User: One glutamate of my target, a UBC core domain-containing protein from Saccharomycetales, is contacted by both chains of an antibody Fv. What surrounds it?

Target: MHPYHKRLAKEYQAITKANLPGVELVSSEELLSFLFKIHIDNHDLYPDDYYLQVTITDDYPVDSPSVVFINYASSPIPLHPHIYSNGHICLNLLGEDWTPACSIESILLSIQSMLHSNTLAERPPDDAQYTKSAPRDPKRTNFVYHDDNI

Starting Fv: VH: EVQLVQSGAEVKKPGASVKVSCKASGYIDFRLFIHWVRQAPGQGLEWIGGISLILGIPKYRQKFQGRVTMTADTSTSTVYMELSSLRSEDTAVYYCARGRYIQSDYRVTVTFDVWGQGTLVTVSS VL: DVQVTQSPSSLSASVGDRVTITCRSSQSVNPNNPFSSLSWYLHKPGKAPQLLIYEISKRASGVPDRFSGSGSGTDFTLTISSLQPEDFATYYCMQNHLSTPTFGQGTKVEIK

The predicted pose of the binder on its target:
Amino acid sequence: MHPYHKRLAKEYQAITKANLPGVELVSSEELLSFLFKIHIDNHDLYPDDYYLQVTITDDYPVDSPSVVFINYASSPIPLHPHIYSNGHICLNLLGEDWTPACSIESILLSIQSMLHSNTLAERPPDDAQYTKSAPRDPKRTNFVYHDDNI
Amino acid sequence: EVQLVQSGAEVKKPGASVKVSCKASGYIDFRLFIHWVRQAPGQGLEWIGGISLILGIPKYRQKFQGRVTMTADTSTSTVYMELSSLRSEDTAVYYCARGRYIQSDYRVTVTFDVWGQGTLVTVSS
Amino acid sequence: DVQVTQSPSSLSASVGDRVTITCRSSQSVNPNNPFSSLSWYLHKPGKAPQLLIYEISKRASGVPDRFSGSGSGTDFTLTISSLQPEDFATYYCMQNHLSTPTFGQGTKVEIK
Repeated sequence: MHPYHKRLAKEYQAITKANLPGVELVSSEELLSFLFKIHIDNHDLYPDDYYLQVTITDDYPVDSPSVVFINYASSPIPLHPHIYSNGHICLNLLGEDWTPACSIESILLSIQSMLHSNTLAERPPDDAQYTKSAPRDPKRTNFVYHDDNI
Repeated sequence: EVQLVQSGAEVKKPGASVKVSCKASGYIDFRLFIHWVRQAPGQGLEWIGGISLILGIPKYRQKFQGRVTMTADTSTSTVYMELSSLRSEDTAVYYCARGRYIQSDYRVTVTFDVWGQGTLVTVSS
Repeated sequence: DVQVTQSPSSLSASVGDRVTITCRSSQSVNPNNPFSSLSWYLHKPGKAPQLLIYEISKRASGVPDRFSGSGSGTDFTLTISSLQPEDFATYYCMQNHLSTPTFGQGTKVEIK
């Protein structure tokens, strides 16, 4: 049995028991794709509920999962300088800073922190260019990194 | 090629339990999820629930919650479905089926592409 | 709970006819919801069900070209372009939504 599958079961149990504030697990499809509802309390830029899809890759947790905001239930993609209008997220944790010690819970907490700390109602400066030609799967793209350490 | 072979027909009295097995053979990957679907006489197909063969985590249709238990034995690649407190309306052919995970442009599709031969369960006084 | 309704419940047709079966769901299958999908199955008496169409319009391996699927939103269609004698069966649509599959009631196709 592949040892990483037992880790997924433990992460699933932990996510359901942790009762993270502002996070609801809406669905998990065979523990390979997860839909989370994210709510950010008391933030003028983020009054809505936002939906995050997390999809486990074949090499998880050695490789990071695919993480994308989606227009589920007519909910918008959150406006953020590191979140593209197609839902792709430019976040170091999802790329260069990922380690096998990171988890789905780590991703959720980082996404919440990313939204909570933001005050800018804008997209990345290359949003139009990026979304025109980007692959659907953010794991198959090249992001332009910024010096602001996000 | 994946094949699913089920245990033989069962005759049960009301109030009893039945346990049906489904053995997978051929190529088995970590994404194998086995579902149970039944058809009562003169009725359509009805999904009961499913279980991951590798992870052993079940999900049940709410209607069956509390009466159904699904388990997996990875050493034999076998899944079991146990239905308790049997009634005459539980008389049906019970199928196991492979749920296949297909990802296309974010979409996660689960389909039943391989089926067992079916197990007739008859509940009669 | 998702409701899935097929029409008609049964039909009779001749070999060579074009047959159309419809499926309506209370839950939309839209491009922005990756957790909802629609498929079609064939079921003959005494045999296990067989997958025909997945992801609304994609034929499963080995399924003849005469079978096609279409639709969007809440309305879906299975078409058999030229009915063959072996196509006598009951057909089911199935929607998987948030890990919960729901079958339609079935459409019995009888050959005249």

Model: That is target Glu29, numbering each chain sequentially rather than by an antibody scheme. It hydrogen-bonds with light-chain Asn96 and Ser99 and lies against light-chain Phe35 and heavy-chain Val108. Further along, CDR-H2 meets target His5 and Leu31, and heavy-chain Arg31 forms a salt bridge with target Asp58. All structures and outcomes here are computed, with no experiment behind them.

User: What happens with tyrosine in place of light-chain Asn33?

Model: It is expected to hurt, so the baseline stays. The asparagine, in CDR-L1, rests against target Tyr72. A bulky ring may not fit there, but the mutant has no reliably modelled complex to confirm that.

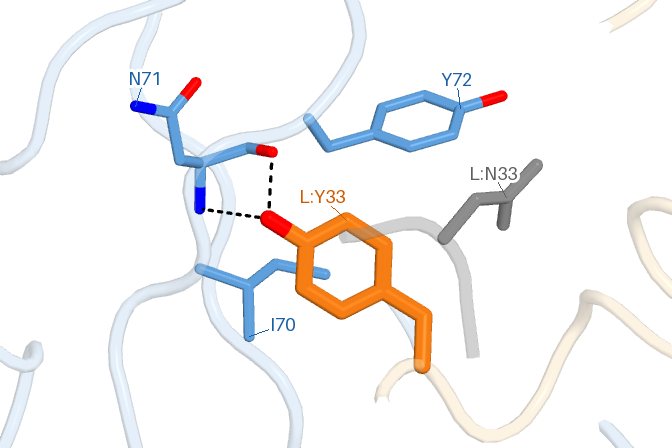
Tyrosine in place of light-chain Asn33, with the old side chain gray, the new one orange, and target Ile70, Asn71 and Tyr72 blue. The close-ups each come from a single predicted structure, whose polar contacts are dashed; the text counts only contacts that most of the models share.

User: And glycine in place of light-chain Ser99?

Model: This is predicted to be tolerated, without gain, and is not adopted. The CDR-L3 serine's side-chain hydrogen bonds to target Glu29 and the Ser28 backbone disappear. Glycine keeps the backbone bond to Glu29, and light-chain Leu98 gains one to target Ser27, which may compensate.

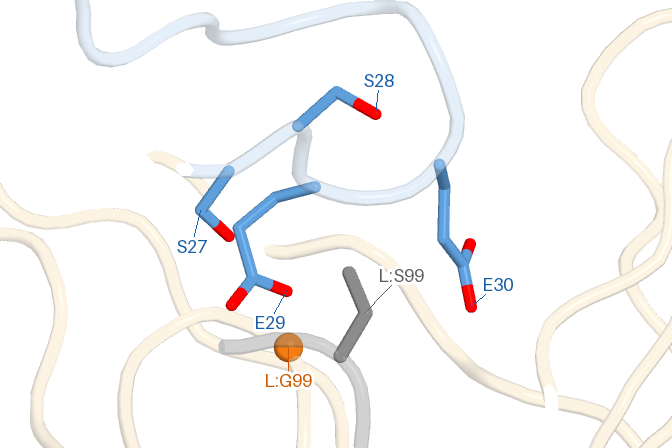
Glycine in place of light-chain Ser99, with target Ser27 through Glu30.

User: What about glutamate in place of heavy-chain Leu55, with alanine in place of light-chain Ser99?

Model: The pair is strongly disfavored by the calculation and dropped. Leu55, in CDR-H2, touches target His5 and Leu31, and partly burying a charge there could be costly. Alanine also lacks the serine's hydroxyl. The mutant cannot be placed with confidence, and neither substitution can be singled out.

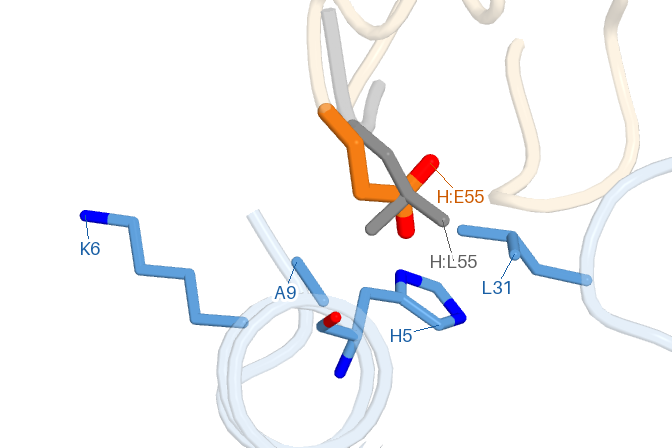
Glutamate in place of heavy-chain Leu55, overlaid on the baseline pose, with target His5, Lys6, Ala9 and Leu31.

User: How about histidine in place of heavy-chain Ile54 and lysine in place of light-chain Ser99?

Model: That mutant comes out far behind in the prediction. In the baseline, Ile54 leans on target His5, while Ser99 makes short-range hydrogen bonds that a long lysine probably cannot reproduce, despite a charge complementary to target Glu29. Without a dependable structure, the cause stays open.

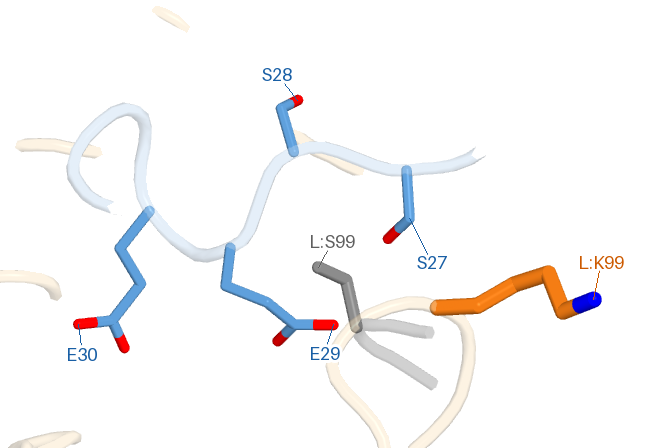
Lysine in place of light-chain Ser99, overlaid on the baseline pose, with target Ser27 through Glu30.

User: What does tyrosine in place of light-chain Pro101 do?

Model: It is predicted to be advantageous and enters the baseline. The CDR-L3 proline has no consistent target contact, whereas tyrosine hydrogen-bonds to target Glu29, plausibly because its ring carries a donor out to the carboxylate. Light-chain Phe35 exchanges target Gln53 for Ser27 and Ser28, and light-chain Ser99 gives up its backbone bond to Glu29.

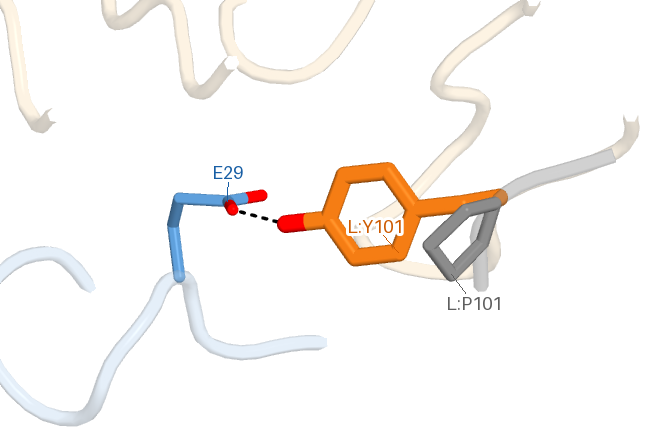
Tyrosine in place of light-chain Pro101, with target Glu29.

User: And glutamine in place of heavy-chain Leu55, plus methionine in place of heavy-chain Tyr101?

Model: Together they come out ahead in the prediction, and both carry forward. Leucine simply rests against target His5, Leu8, Ala9 and Leu31. Glutamine, whose amide can both donate and accept, hydrogen-bonds to the backbone of His5, Leu8 and Ala9 while still touching Leu31. In CDR-H3, methionine keeps the tyrosine's contact with target Leu32 but loses Glu29. The new bonds are a likely explanation, though this pair does not isolate them.

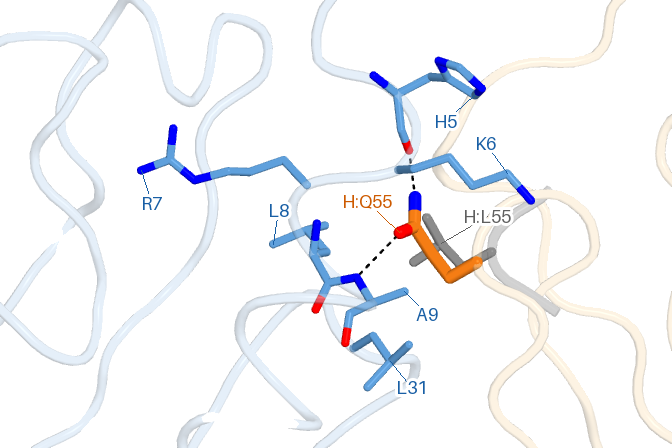
Glutamine in place of heavy-chain Leu55, with target His5 through Ala9 and Leu31.

User: What of isoleucine in place of heavy-chain Gln55 and tryptophan in place of heavy-chain Ile57?

Model: They are expected to hurt badly, and neither is kept. Isoleucine at 55 touches target Ala9 and Leu31 but cannot make the amide's hydrogen bonds. Tryptophan gains a hydrogen bond to target Tyr12, yet abandons the contacts Ile57 has with Ala9, Gln13 and Leu31. Either loss could matter.

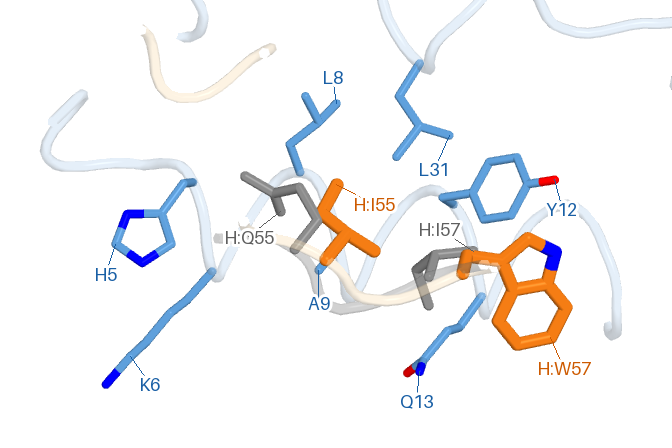
Isoleucine and tryptophan in place of heavy-chain Gln55 and Ile57, with target residues including Ala9, Tyr12, Gln13 and Leu31.

User: Suppose there is threonine in place of heavy-chain Ser52 and leucine in place of heavy-chain Ile54?

Model: This is predicted to be very damaging, leaving the baseline unchanged. Threonine presses on target Leu31, which serine only grazes. Leucine still meets target His5 but loses the isoleucine's backbone hydrogen bond to Lys6, and heavy-chain Gln55 loses its bond to His5. Even conservative changes in shape seem able to unseat CDR-H2.

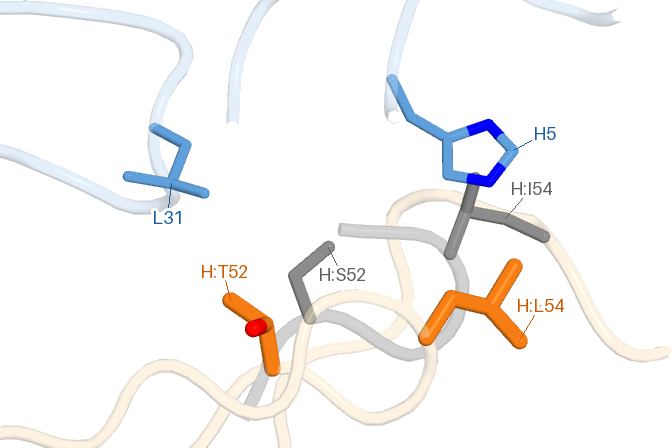
Threonine and leucine in place of heavy-chain Ser52 and Ile54, with target His5 and Leu31.

User: How does glycine in place of heavy-chain Asp105 fare?

Model: It comes out about level in the prediction, and aspartate stays. The CDR-H3 aspartate forms a salt bridge with target Arg136, which glycine hardly reaches. That bridge apparently adds little, perhaps because water competes for both charges.

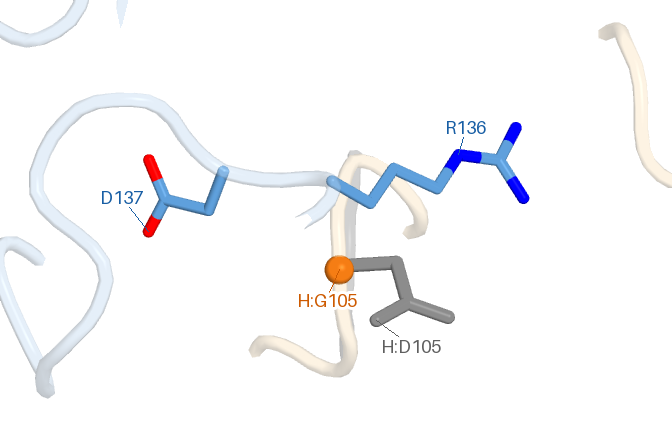
Glycine in place of heavy-chain Asp105, with target Arg136 and Asp137.

User: And valine in place of heavy-chain Met101, with leucine in place of light-chain Asn33?

Model: The calculation heavily disfavors this mutant, so it is set aside. Valine keeps target Leu32 and adds Glu30, while leucine meets target Ile70 instead of Tyr72. The whole antibody shifts, breaking the salt bridge from heavy-chain Arg31 to target Asp58 and the hydrogen bond from heavy-chain His35 to target Glu30. Heavy-chain Asp105 also approaches the like-charged target Asp137. Either substitution could drive the movement.

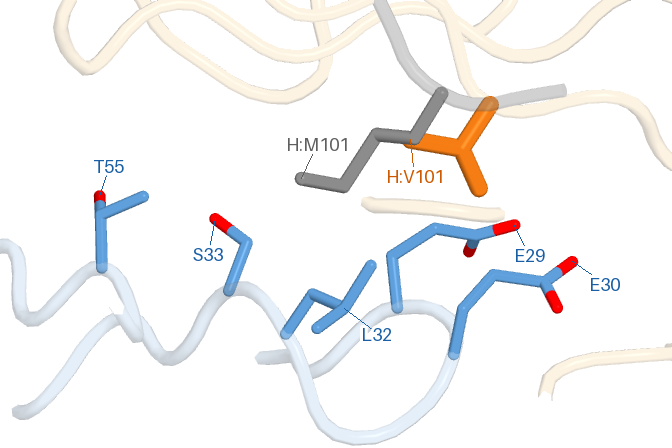
Valine in place of heavy-chain Met101, with target Glu29, Glu30, Leu32, Ser33 and Thr55.

User: What about valine in place of heavy-chain Gln55 and phenylalanine in place of heavy-chain Val110?

Model: They fall far behind the baseline in the prediction. Valine cannot supply the glutamine's hydrogen bonds, and phenylalanine may crowd target Glu29 and Glu30, where Val110 of CDR-H3 sits. Both ideas rest on the old contacts, since the mutant's placement is uncertain.

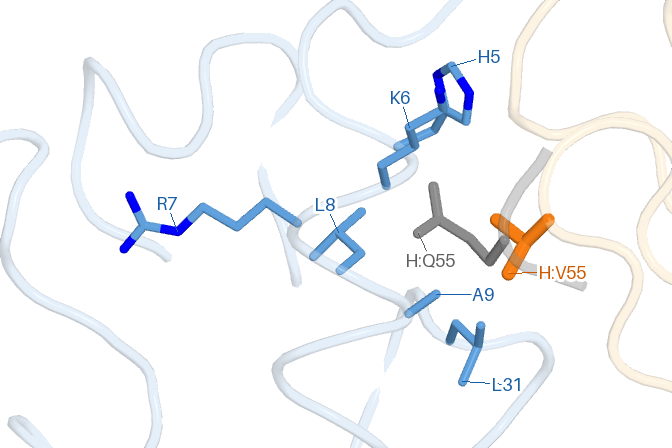
Valine in place of heavy-chain Gln55, with target His5 through Ala9 and Leu31.

User: What follows from valine in place of heavy-chain Ile54 and phenylalanine in place of heavy-chain Met101?

Model: The combination is expected to help and becomes the baseline. Valine touches target Tyr4, giving up the isoleucine's His5 contact and backbone bond to Lys6. Phenylalanine spreads across target Glu29, Leu32 and Ser33, where methionine reaches only Leu32. Heavy-chain Arg31 also gains a hydrogen bond to the target Asp58 backbone. The ring's broader coverage may contribute, but the credit belongs to the pair.

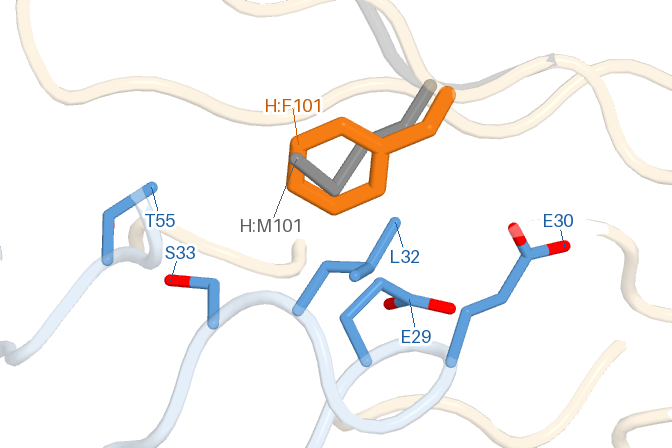
Phenylalanine in place of heavy-chain Met101, with target Glu29, Glu30, Leu32, Ser33 and Thr55.

User: And leucine in place of heavy-chain Gln55, restoring the starting residue?

Model: The reversal is predicted to be severely damaging, so glutamine remains. Leucine still contacts target His5, Leu8, Ala9 and Leu31, but the hydrogen bonds to the backbone vanish. Because this substitution stands alone, it isolates the glutamine's value and suggests that filling the space is not enough.

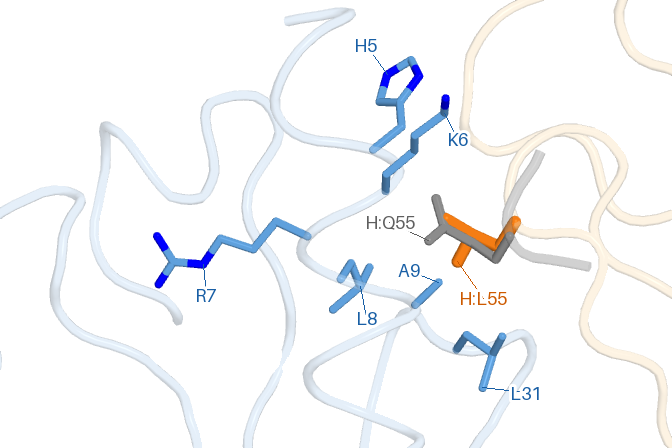
Leucine in place of heavy-chain Gln55, with target His5 through Ala9 and Leu31.

User: How about phenylalanine in place of heavy-chain Asp29?

Model: It is sharply disfavored by the calculation and discarded. The CDR-H1 aspartate lies against target Pro3, whereas phenylalanine finds no lasting partner. Heavy-chain Phe30 also loses target Leu8, and heavy-chain Gln55 loses target Lys6, so the disturbance appears to spread.

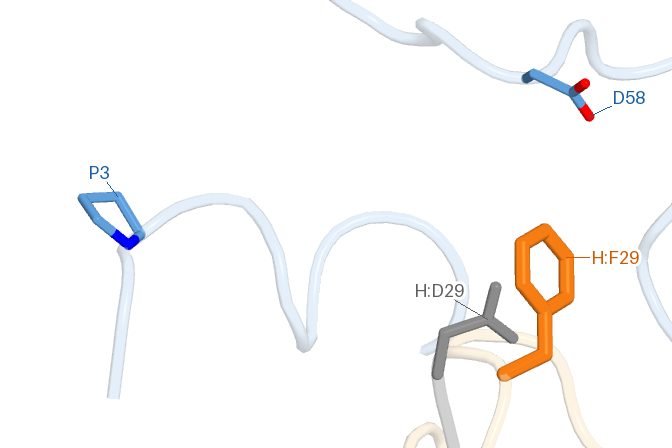
Phenylalanine in place of heavy-chain Asp29, with target Pro3 and Asp58.

User: What about threonine in place of heavy-chain Ile28 and asparagine in place of heavy-chain Asp29?

Model: This mutant comes out behind in the prediction and is not retained. The original residues touch target Tyr4 and Pro3 respectively, and neither replacement holds a stable contact. Heavy-chain Arg31 trades its salt bridge and hydrogen bond with target Asp58 for a bond to the Tyr60 backbone, possibly a poor exchange.

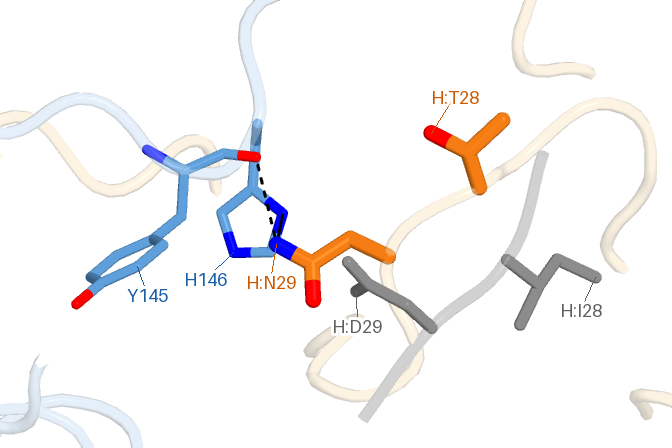
Threonine and asparagine in place of heavy-chain Ile28 and Asp29, with the old binder overlaid on the new pose and target Tyr145 and His146 drawn.

User: Which design is best overall, and what does this target want?

Model: The best carries light-chain Tyr101 with heavy-chain Val54, Gln55 and Phe101. It comes out far ahead of the start in the prediction, with a confidently modelled interface.

Its sequence: VH: EVQLVQSGAEVKKPGASVKVSCKASGYIDFRLFIHWVRQAPGQGLEWIGGISLVQGIPKYRQKFQGRVTMTADTSTSTVYMELSSLRSEDTAVYYCARGRFIQSDYRVTVTFDVWGQGTLVTVSS VL: DVQVTQSPSSLSASVGDRVTITCRSSQSVNPNNPFSSLSWYLHKPGKAPQLLIYEISKRASGVPDRFSGSGSGTDFTLTISSLQPEDFATYYCMQNHLSTYTFGQGTKVEIK

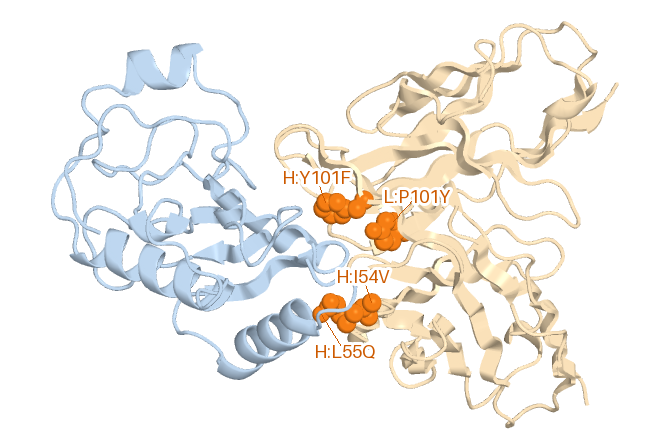
The whole final complex, with the target pale blue, the binder pale orange and side chains that differ from the start as orange spheres.

The predictions favor hydrogen-bond donors around target Glu29, with light-chain Tyr101 joining Asn96 and Ser99, and a neutral amide at heavy-chain 55 to engage the target backbone at His5, Leu8 and Ala9. Single substitutions support both the tyrosine and the glutamine. As a pair, a compact valine at heavy-chain 54 and a phenylalanine at heavy-chain 101, covering target Leu32, are also favored.

They favor keeping heavy-chain Ile28 and Asp29 against the target's N-terminus, heavy-chain Arg31 at target Asp58, and light-chain Asn33 at target Tyr72. The side chains of light-chain Ser99 and heavy-chain Asp105 look dispensable in the backgrounds tested. The clearest things to avoid are leucine at heavy-chain 55 and large rings at heavy-chain 29 or light-chain 33. On paired evidence only, the predictions also discourage acidic or beta-branched residues at heavy-chain 55 and extra bulk at heavy-chain 57 or 110.